# Nanobody mutations against a TonB C-terminal domain

The target is the TonB C-terminal domain-containing protein of Sphingomonas sp. Leaf17.

Target sequence: MSATAATAEDPAWAGKVKKLLAAKQTYPDAAQTKGDQGTAIVKLMIGPDGKLQSVELVKPSGSRVLDREAVTIPSKVGTFPAPGAASSLTVPLTWKLS

Starting nanobody, numbered sequentially along the chain: DVQLVESGGGSVQAGGSLRLSCAASGKIDSNYAMGWFRQAPGKEREGVAAGLRRDGTTYYADSVKGRFTVSLDNAENTVYLQMNSLKPEDTALYYCAALLVPLTGTSLLEFFDYWGQGTQVTVSS

Predicted structure:
Amino acid sequence: MSATAATAEDPAWAGKVKKLLAAKQTYPDAAQTKGDQGTAIVKLMIGPDGKLQSVELVKPSGSRVLDREAVTIPSKVGTFPAPGAASSLTVPLTWKLS
Amino acid sequence: DVQLVESGGGSVQAGGSLRLSCAASGKIDSNYAMGWFRQAPGKEREGVAAGLRRDGTTYYADSVKGRFTVSLDNAENTVYLQMNSLKPEDTALYYCAALLVPLTGTSLLEFFDYWGQGTQVTVSS
């Protein structure tokens, strides 16, 4: 078994990743119309070169529409800053109305 | 975007077999997984089976395990569904689908984004 992932402990790198995710986050029209709110927690696996390797939905938000947006956002970013070694990061993504 | 074209549907007697095919075109470099979904009249669409292109990992709904086999031909960007021991309950419109997000875990069947037009499978008793 050769898959190795390091937990990201570099706050600067984690901050950059979170900023990129926030920049791509949108409120889906269907969720806004239904009044859906909540927090989805996703875990990203990012390769040494910054390529997104996988996304896992760790905790659903309570809205299928929001969860679909949550798992799509990392792909919208594309390539992340390279962490130098395979790294993971768990990120809450929150949708609130008003 | 990815375009998906299904074929292989038809009518068969209970206990019979069918093989569905679906070819993908378009943004195939981003095509992470392909799968099959079905919708019977008056019911919600449900996931049937899927395969990851990266390593060939497969996922099945409990209702079809042991009877259906999903397989991928990455060189031809094609997914197949071999359906054996068919039951009238398998009657549905079968959709090919693609996932362009590298999602893991059993929930991936809920997040497929791109859909074909569907091919009808009808199983007579």
């Amino acid at each position: 078994m050769s898959a190795t992932a390091a937990t990201a402990e570099d706050p600067a790198w984690a901050g950059k990743v979170k900023k990129l995710l926030a920049a791509k986050q949108t409120y889906p029209d269907a969720a806004q119309t239904k009044g859906d709110q909540g927090t989805a927690i996703v875990k990203l696996m990012i390769g040494p070169d910054g390529k997104l390797q996988s996304v896992e939905l760790v905790k659903p938000s309570g809205s299928r529409v929001l969860d679909r947006e949550a798992v799509t956002i990392p792909s919208k970013v594309g390539t992340f800053p390279a962490p130098g070694a395979a790294s993971s990061l768990t990120v809450p993504l929150t949708w609130k109305l008003s | 975007d990815v375009q998906l074209v299904e074929s292989g549907g038809g009518s068969v007697q209970a206990g019979g077999s069918l093989r569905l095919s679906c070819a993908a075109s378009g943004k195939i470099d981003s095509n992470y997984a392909m799968g099959w979904f079905r919708q019977a009249p008056g019911k919600e669409r449900e996931g049937v089976a899927a395969g990851l292109r990266r390593d060939g990992t497969t996922y099945y709904a409990d209702s079809v395990k042991g009877r259906f086999t999903v397989s991928l031909d990455n060189a031809e960007n094609t997914v197949y569904l071999q359906m054996n021991s068919l039951k009238p309950e398998d009657t549905a419109l079968y959709y090919c689908a693609a996932l362009l997000v590298p999602l893991t875990g059993t929930s991936l069947l809920e997040f497929f984004d791109y859909w074909g037009q569907g091919t009808q499978v009808t199983v007579s008793s």

All structures and binding effects below come from computation, not from experiment.

## 1. L103→G/F111→I

Both mutations lie in the nanobody's CDR3. L103 packs against target V71, while F111 lies against target D67, R68 and V71 and hydrogen-bonds to R68 through its backbone. Predicted binding is weaker, and the starting design remains the parent. No reliable pose emerges. Both changes remove nonpolar surface facing the target helix, so either could be responsible.

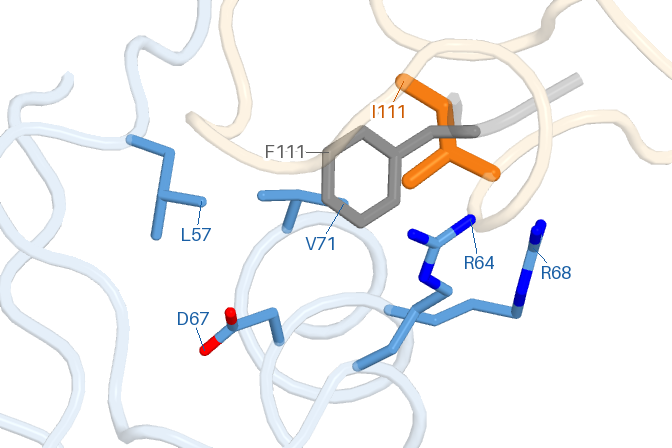
F111→I overlaid on the parent's pose near target D67, R68 and V71, with the old side chain gray, the new one orange and target residues blue. Here and below, any dashes link polar atoms that lie close in one sampled model; the description keeps to bonds found in a majority of the models.

## 2. V101→A

CDR3 residue V101 only grazes V71, T72 and S75 on the target helix. Trimming it is predicted to be harmful, and the mutation is dropped. The variant has no well-defined placement. Despite its light contact, valine may fill a useful space or brace the loop.

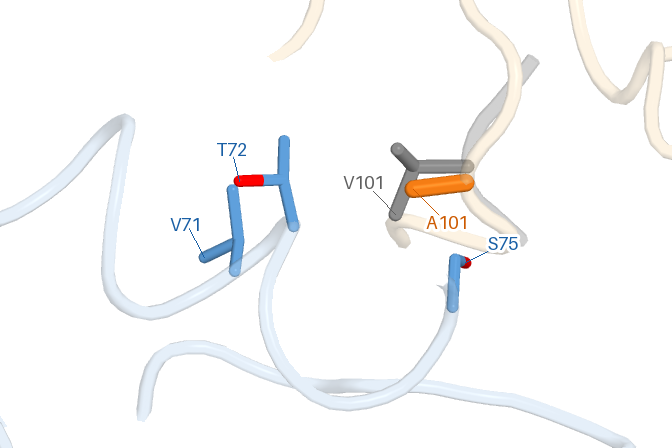
V101→A beside target V71, T72 and S75.

## 3. T104→M/F111→Y

In CDR3, T104 hydrogen-bonds to the backbone of target V55 through both its main chain and its hydroxyl, while F111 rests on the helix. The variant underperforms in silico and is discarded. Its pose is uncertain. Methionine lacks the hydroxyl and tyrosine adds one to a packing ring, but their effects cannot be separated.

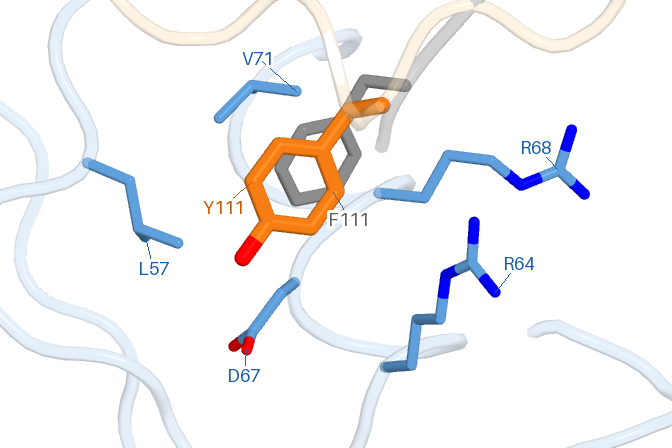
F111→Y near target L57, D67, R68 and V71.

## 4. S107→R

S107, in CDR3, has no persistent contact with the target. Predicted affinity is essentially unchanged, so the parent stays. Arginine reaches far enough to brush target L57, P60 and D67, but these contacts are probably too glancing to matter.

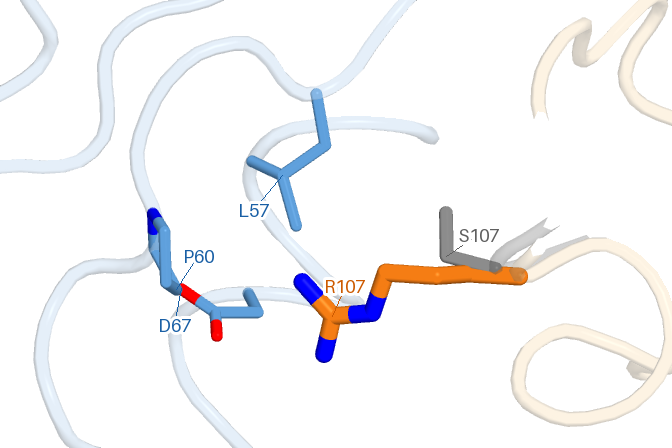
S107→R with target L57, P60 and D67.

## 5. Y32→L/A33→T

Neither of these CDR1 residues is in steady contact with the target. Predicted affinity rises, and this variant becomes the parent. The new side chains also stay off the target, but contacts shift elsewhere. Nanobody R54, in CDR2, now hydrogen-bonds to the backbone of target L52 and packs against Q53, while the backbone of nanobody E110 loses its hydrogen bond to target R68. The pair may act indirectly, by repositioning neighboring loops.

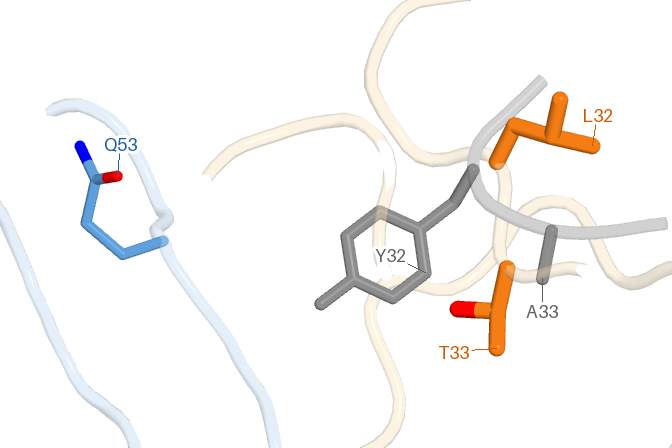
Y32→L/A33→T with target Q53.

## 6. T104→S

In the new parent, T104 makes a backbone-to-backbone hydrogen bond with target V55. The mutation is predicted to be harmless but brings no clear gain, and threonine is retained. Serine keeps that bond and also engages the V55 backbone with its hydroxyl. The methyl group of threonine therefore seems dispensable here.

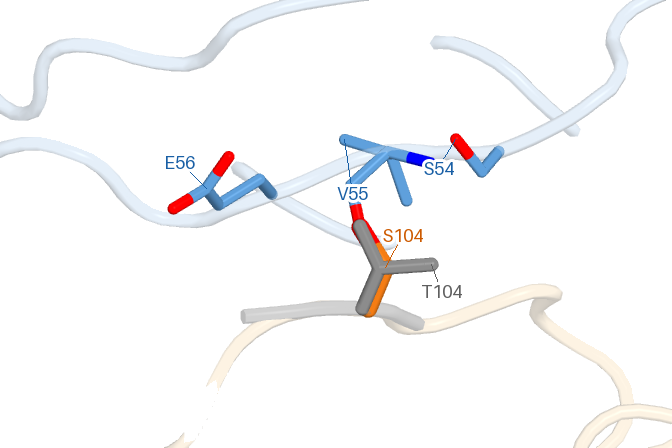
T104→S beside target S54, V55 and E56.

## 7. L103→G

L103, which packs against target V71, now changes alone. Predicted binding is much weaker, and leucine stays. The variant cannot be placed reliably on the target. Glycine removes a hydrophobic contact and makes the backbone more flexible between P102 and T104, the nanobody residues that pair with the target strand. Both effects probably contribute.

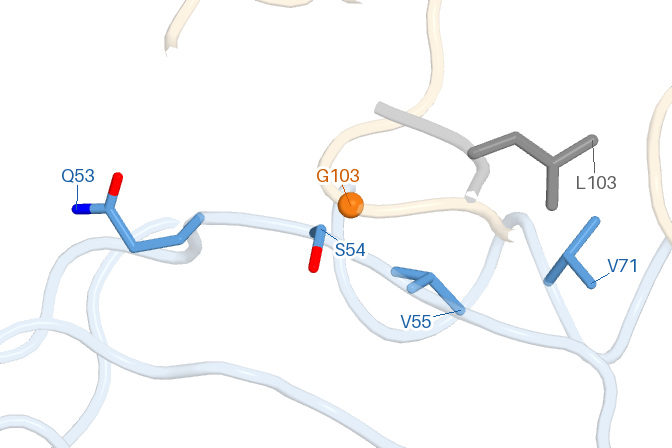
L103→G overlaid on the parent's pose, with target Q53, S54, V55 and V71.

## 8. L99→E/V101→A

In CDR3, L99 makes marginal contact with target R68, and V101 skims target V71, T72 and S75. Predicted affinity falls sharply, so neither mutation is kept. No dependable pose is found. V101→A was already unfavorable alone in an earlier parent, which leaves the role of glutamate unclear, although an acid near arginine might seem attractive.

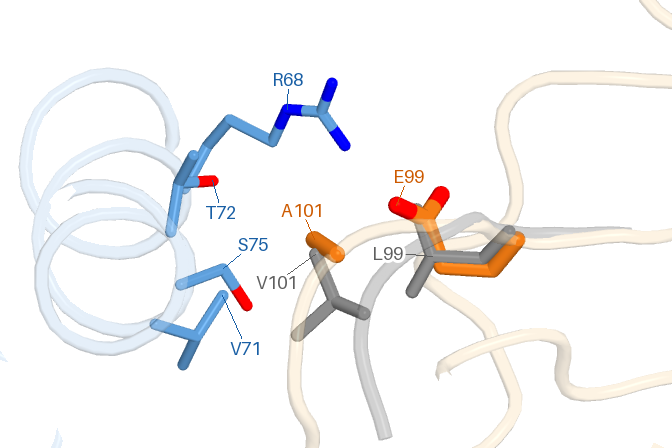
L99→E/V101→A overlaid on the parent's pose, with target R68, V71, T72 and S75.

## 9. L99→E/T104→N

The same mutation of L99, at the edge of target R68, is paired with a change at T104, the backbone partner of target V55. The combination is predicted to weaken binding greatly and is set aside. Again the pose is unresolved. Glutamate may be costly in a partly buried position, or asparagine may disturb the strand pairing. L99→E is common to this variant and the previous one, but neither isolates it.

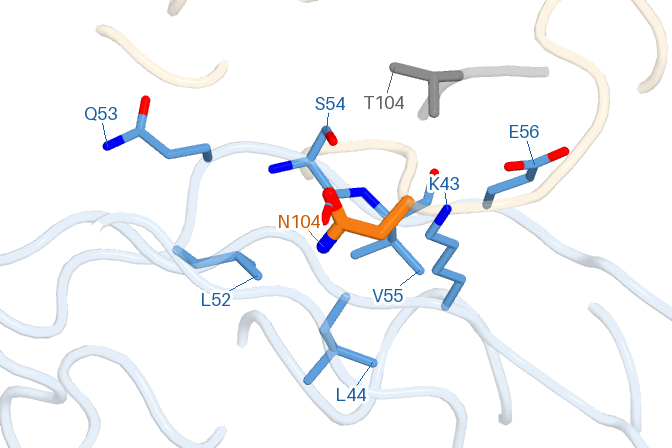
T104→N overlaid on the parent's pose near target S54, V55 and E56.

## 10. V101→F/F111→K

V101 lightly touches the target helix, and F111 in this parent packs against target L57, D67 and R68. The variant underperforms by a wide margin in silico, leaving the parent in place. There is no trustworthy pose to inspect. Phenylalanine may crowd position 101, while lysine replaces an aromatic surface with a positive charge close to target R68.

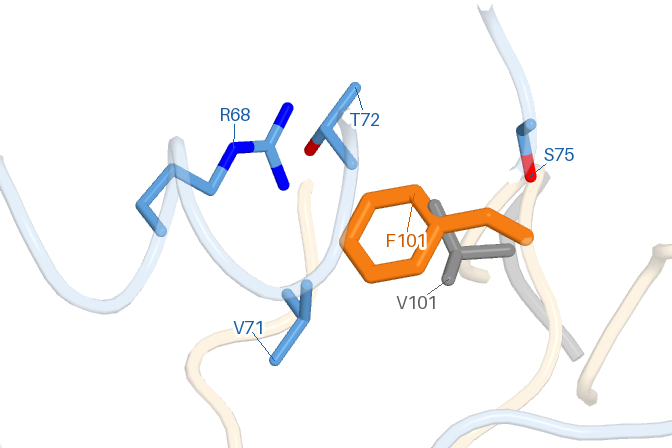
V101→F overlaid on the parent's pose, with target R68, V71, T72 and S75.

## 11. D55→T/S107→R

Nanobody D55 in CDR2 and S107 in CDR3 both lack stable target contacts. Together the mutations are predicted to strengthen binding, and both pass into the new parent. Nanobody T55 packs against target Q53, and R107 lies against target L57 and P60, presumably using its long aliphatic stem. S107→R alone made little difference earlier, which hints at a role for threonine, but the parent has changed since then.

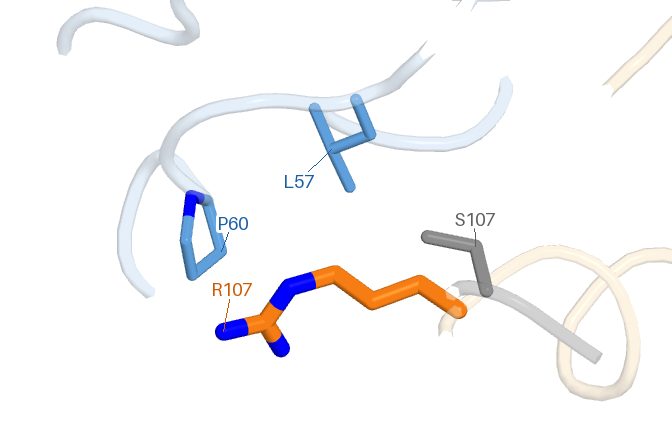
S107→R against target L57 and P60.

## 12. L109→F

L109 lies in CDR3 without any lasting target contact. This mutation is predicted to be helpful and is carried forward. Phenylalanine makes no steady contact either, so the interface does not explain the gain. The ring may help support the loop from within the nanobody.

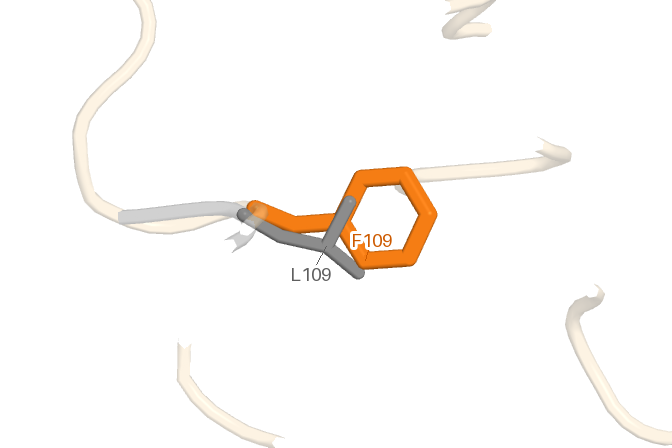
L109→F, with no target residue close enough to be drawn.

## 13. N31→R/F111→W

N31 in CDR1 grazes target S75. F111 packs against target L57, D67, R68 and V71, with its backbone hydrogen-bonded to R68. Predicted binding is weaker, and the parent is unchanged. Nanobody R31 now packs against S75, while W111 keeps the hydrogen bond and most of the packing but exchanges V71 for target R64. The larger ring may fit less snugly, although the arginine could also be responsible.

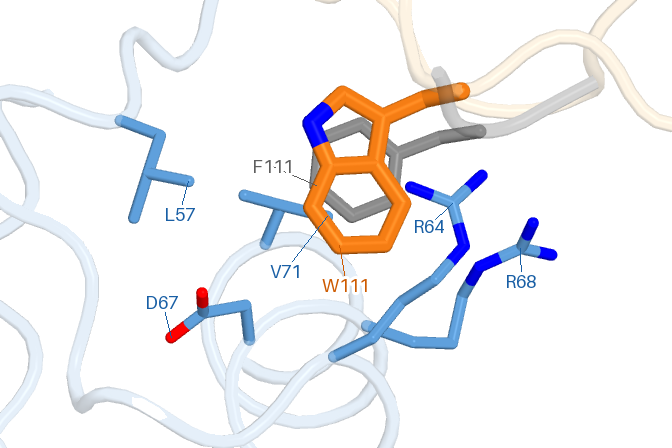
F111→W among target L57, R64, D67, R68 and V71.

## 14. R54→K/R107→S

Nanobody R54 hydrogen-bonds to the backbone of target L52 and packs against Q53, while R107 covers target L57 and P60. The variant performs about as well as the parent in silico and is not adopted. Lysine preserves the contacts at position 54 and adds packing against L52, whereas serine only brushes L57. Either both changes are minor, or a gain at one position offsets a loss at the other.

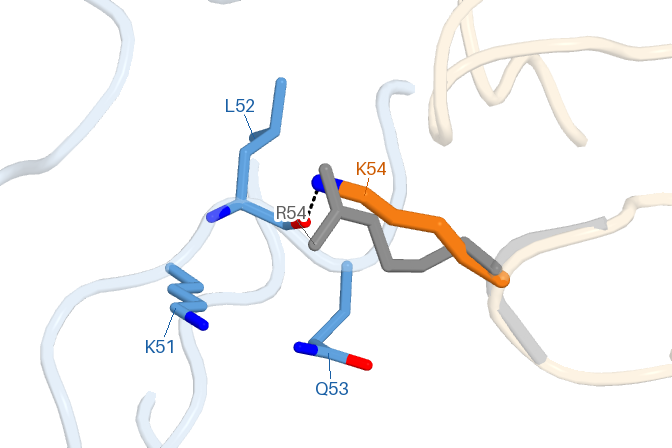
R54→K beside target K51, L52 and Q53.

## 15. P102→Y

CDR3 residue P102 nestles against target L52, Q53 and S54 and makes a backbone-to-backbone hydrogen bond with V55. Predicted affinity falls steeply, so proline is kept. Tyrosine hydrogen-bonds to the Q53 backbone and packs against V55, but the original packing and backbone pairing are gone. Nanobody R54 also loses its packing on Q53, while T104 gains contact with target S54. The compact, rigid proline probably holds the loop in register with the strand, and the new contacts do not appear to compensate.

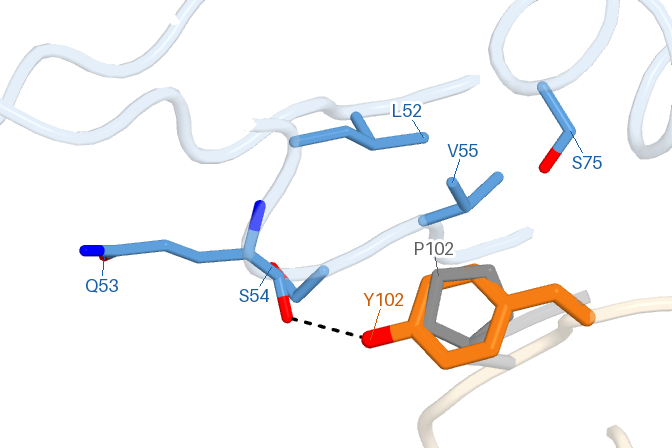
P102→Y with target L52, Q53, S54, V55 and S75.

## 16. S30→D

S30 in CDR1 makes no regular contact with the target. The mutation is predicted to be neutral, and the parent stands. Aspartate likewise stays clear of the target, so its charge probably has little to act on.

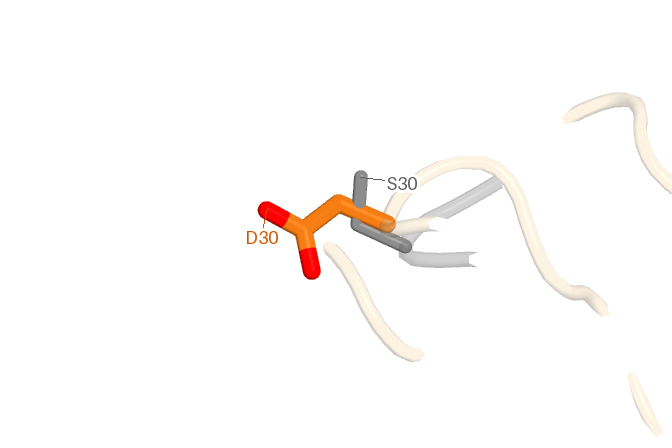
S30→D, with no target residue near enough to show.

## 17. R107→F/F111→Q

R107 rests on target L57 and P60, and F111 spans target L57, D67, R68 and V71. This pair is predicted to be very harmful and is rejected. The variant has no settled pose. Polar glutamine is probably a poor substitute for the ring at 111, though a poor fit of phenylalanine at 107 cannot be excluded.

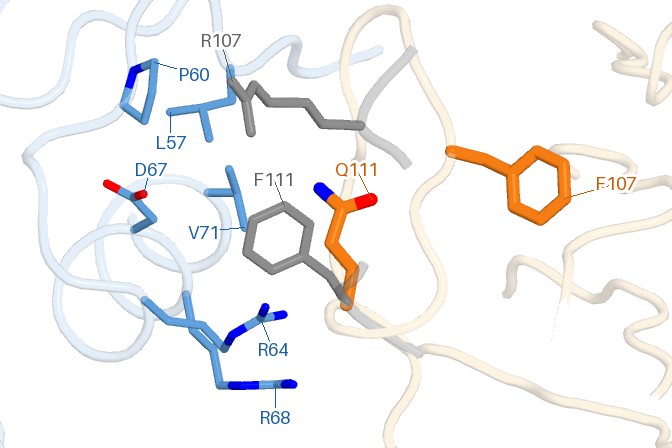
R107→F/F111→Q overlaid on the parent's pose near target L57, P60, D67, R68 and V71.

## 18. L99→V/T106→R

In the current parent, neither of these CDR3 residues touches the target consistently. The variant outperforms the parent in silico, and both mutations are kept. The new side chains make no steady target contacts, but nanobody T104 now packs against target S54. A small adjustment of the loop could explain the gain, which cannot be assigned to either mutation alone.

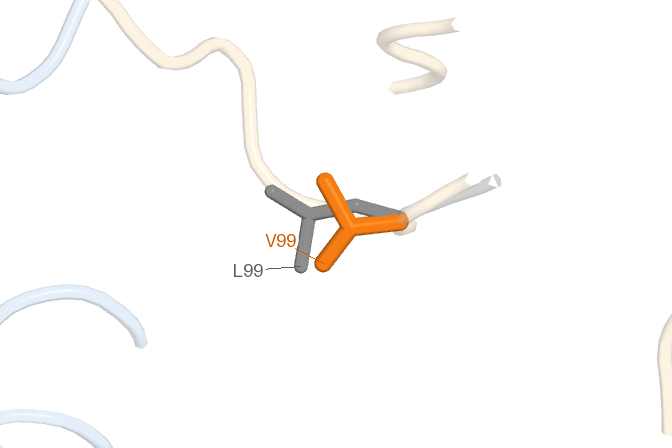
L99→V, with no target residue within drawing range.

## What the predictions favor

The best design is variant 18, which carries Y32→L/A33→T/D55→T/L99→V/T106→R/S107→R/L109→F. Its predicted binding is much stronger than that of the starting nanobody, and its interface is modelled with confidence.

Final sequence: DVQLVESGGGSVQAGGSLRLSCAASGKIDSNLTMGWFRQAPGKEREGVAAGLRRTGTTYYADSVKGRFTVSLDNAENTVYLQMNSLKPEDTALYYCAAVLVPLTGRRLFEFFDYWGQGTQVTVSS

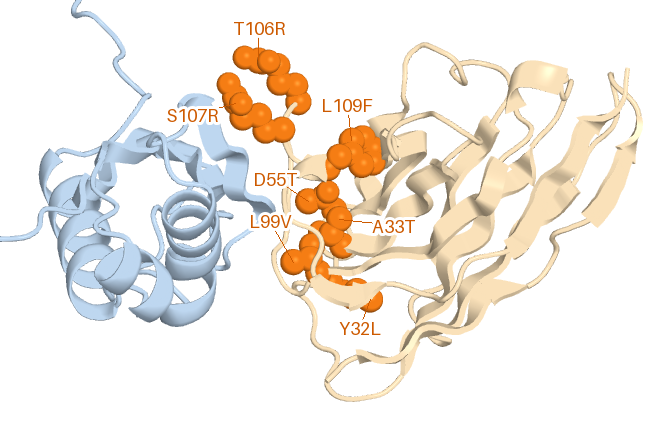
The final complex, with the target pale blue, the nanobody pale orange and side chains that differ from the start as orange spheres.

The predictions favor a CDR3 that pairs with the target strand at V55 and covers the adjacent helix. At the strand, they favor proline at nanobody position 102 and a small hydroxyl-bearing residue, threonine or serine, at 104. A long basic side chain at nanobody position 54, arginine or apparently lysine, reaches the backbone of target L52.

At the helix, the favored side chains are hydrophobic: leucine at 103 against target V71, valine at 101, and phenylalanine at 111 against target L57, D67, R68 and V71. Every variant replacing F111 underperforms in silico, although each carries a second mutation. Nanobody D113 forms a salt bridge with target R68 in both the starting and final designs, but its contribution is untested. Nanobody R107 adds packing on target L57 and P60 without appearing essential.

The clearest changes to avoid are shrinking V101, removing the L103 side chain and replacing P102 with a bulky ring. Glutamate at 99 and larger residues at 104 are suspect, on evidence from paired mutations only. With the central contacts preserved, the predictions favor tuning the surrounding loop positions, including those that do not touch the target.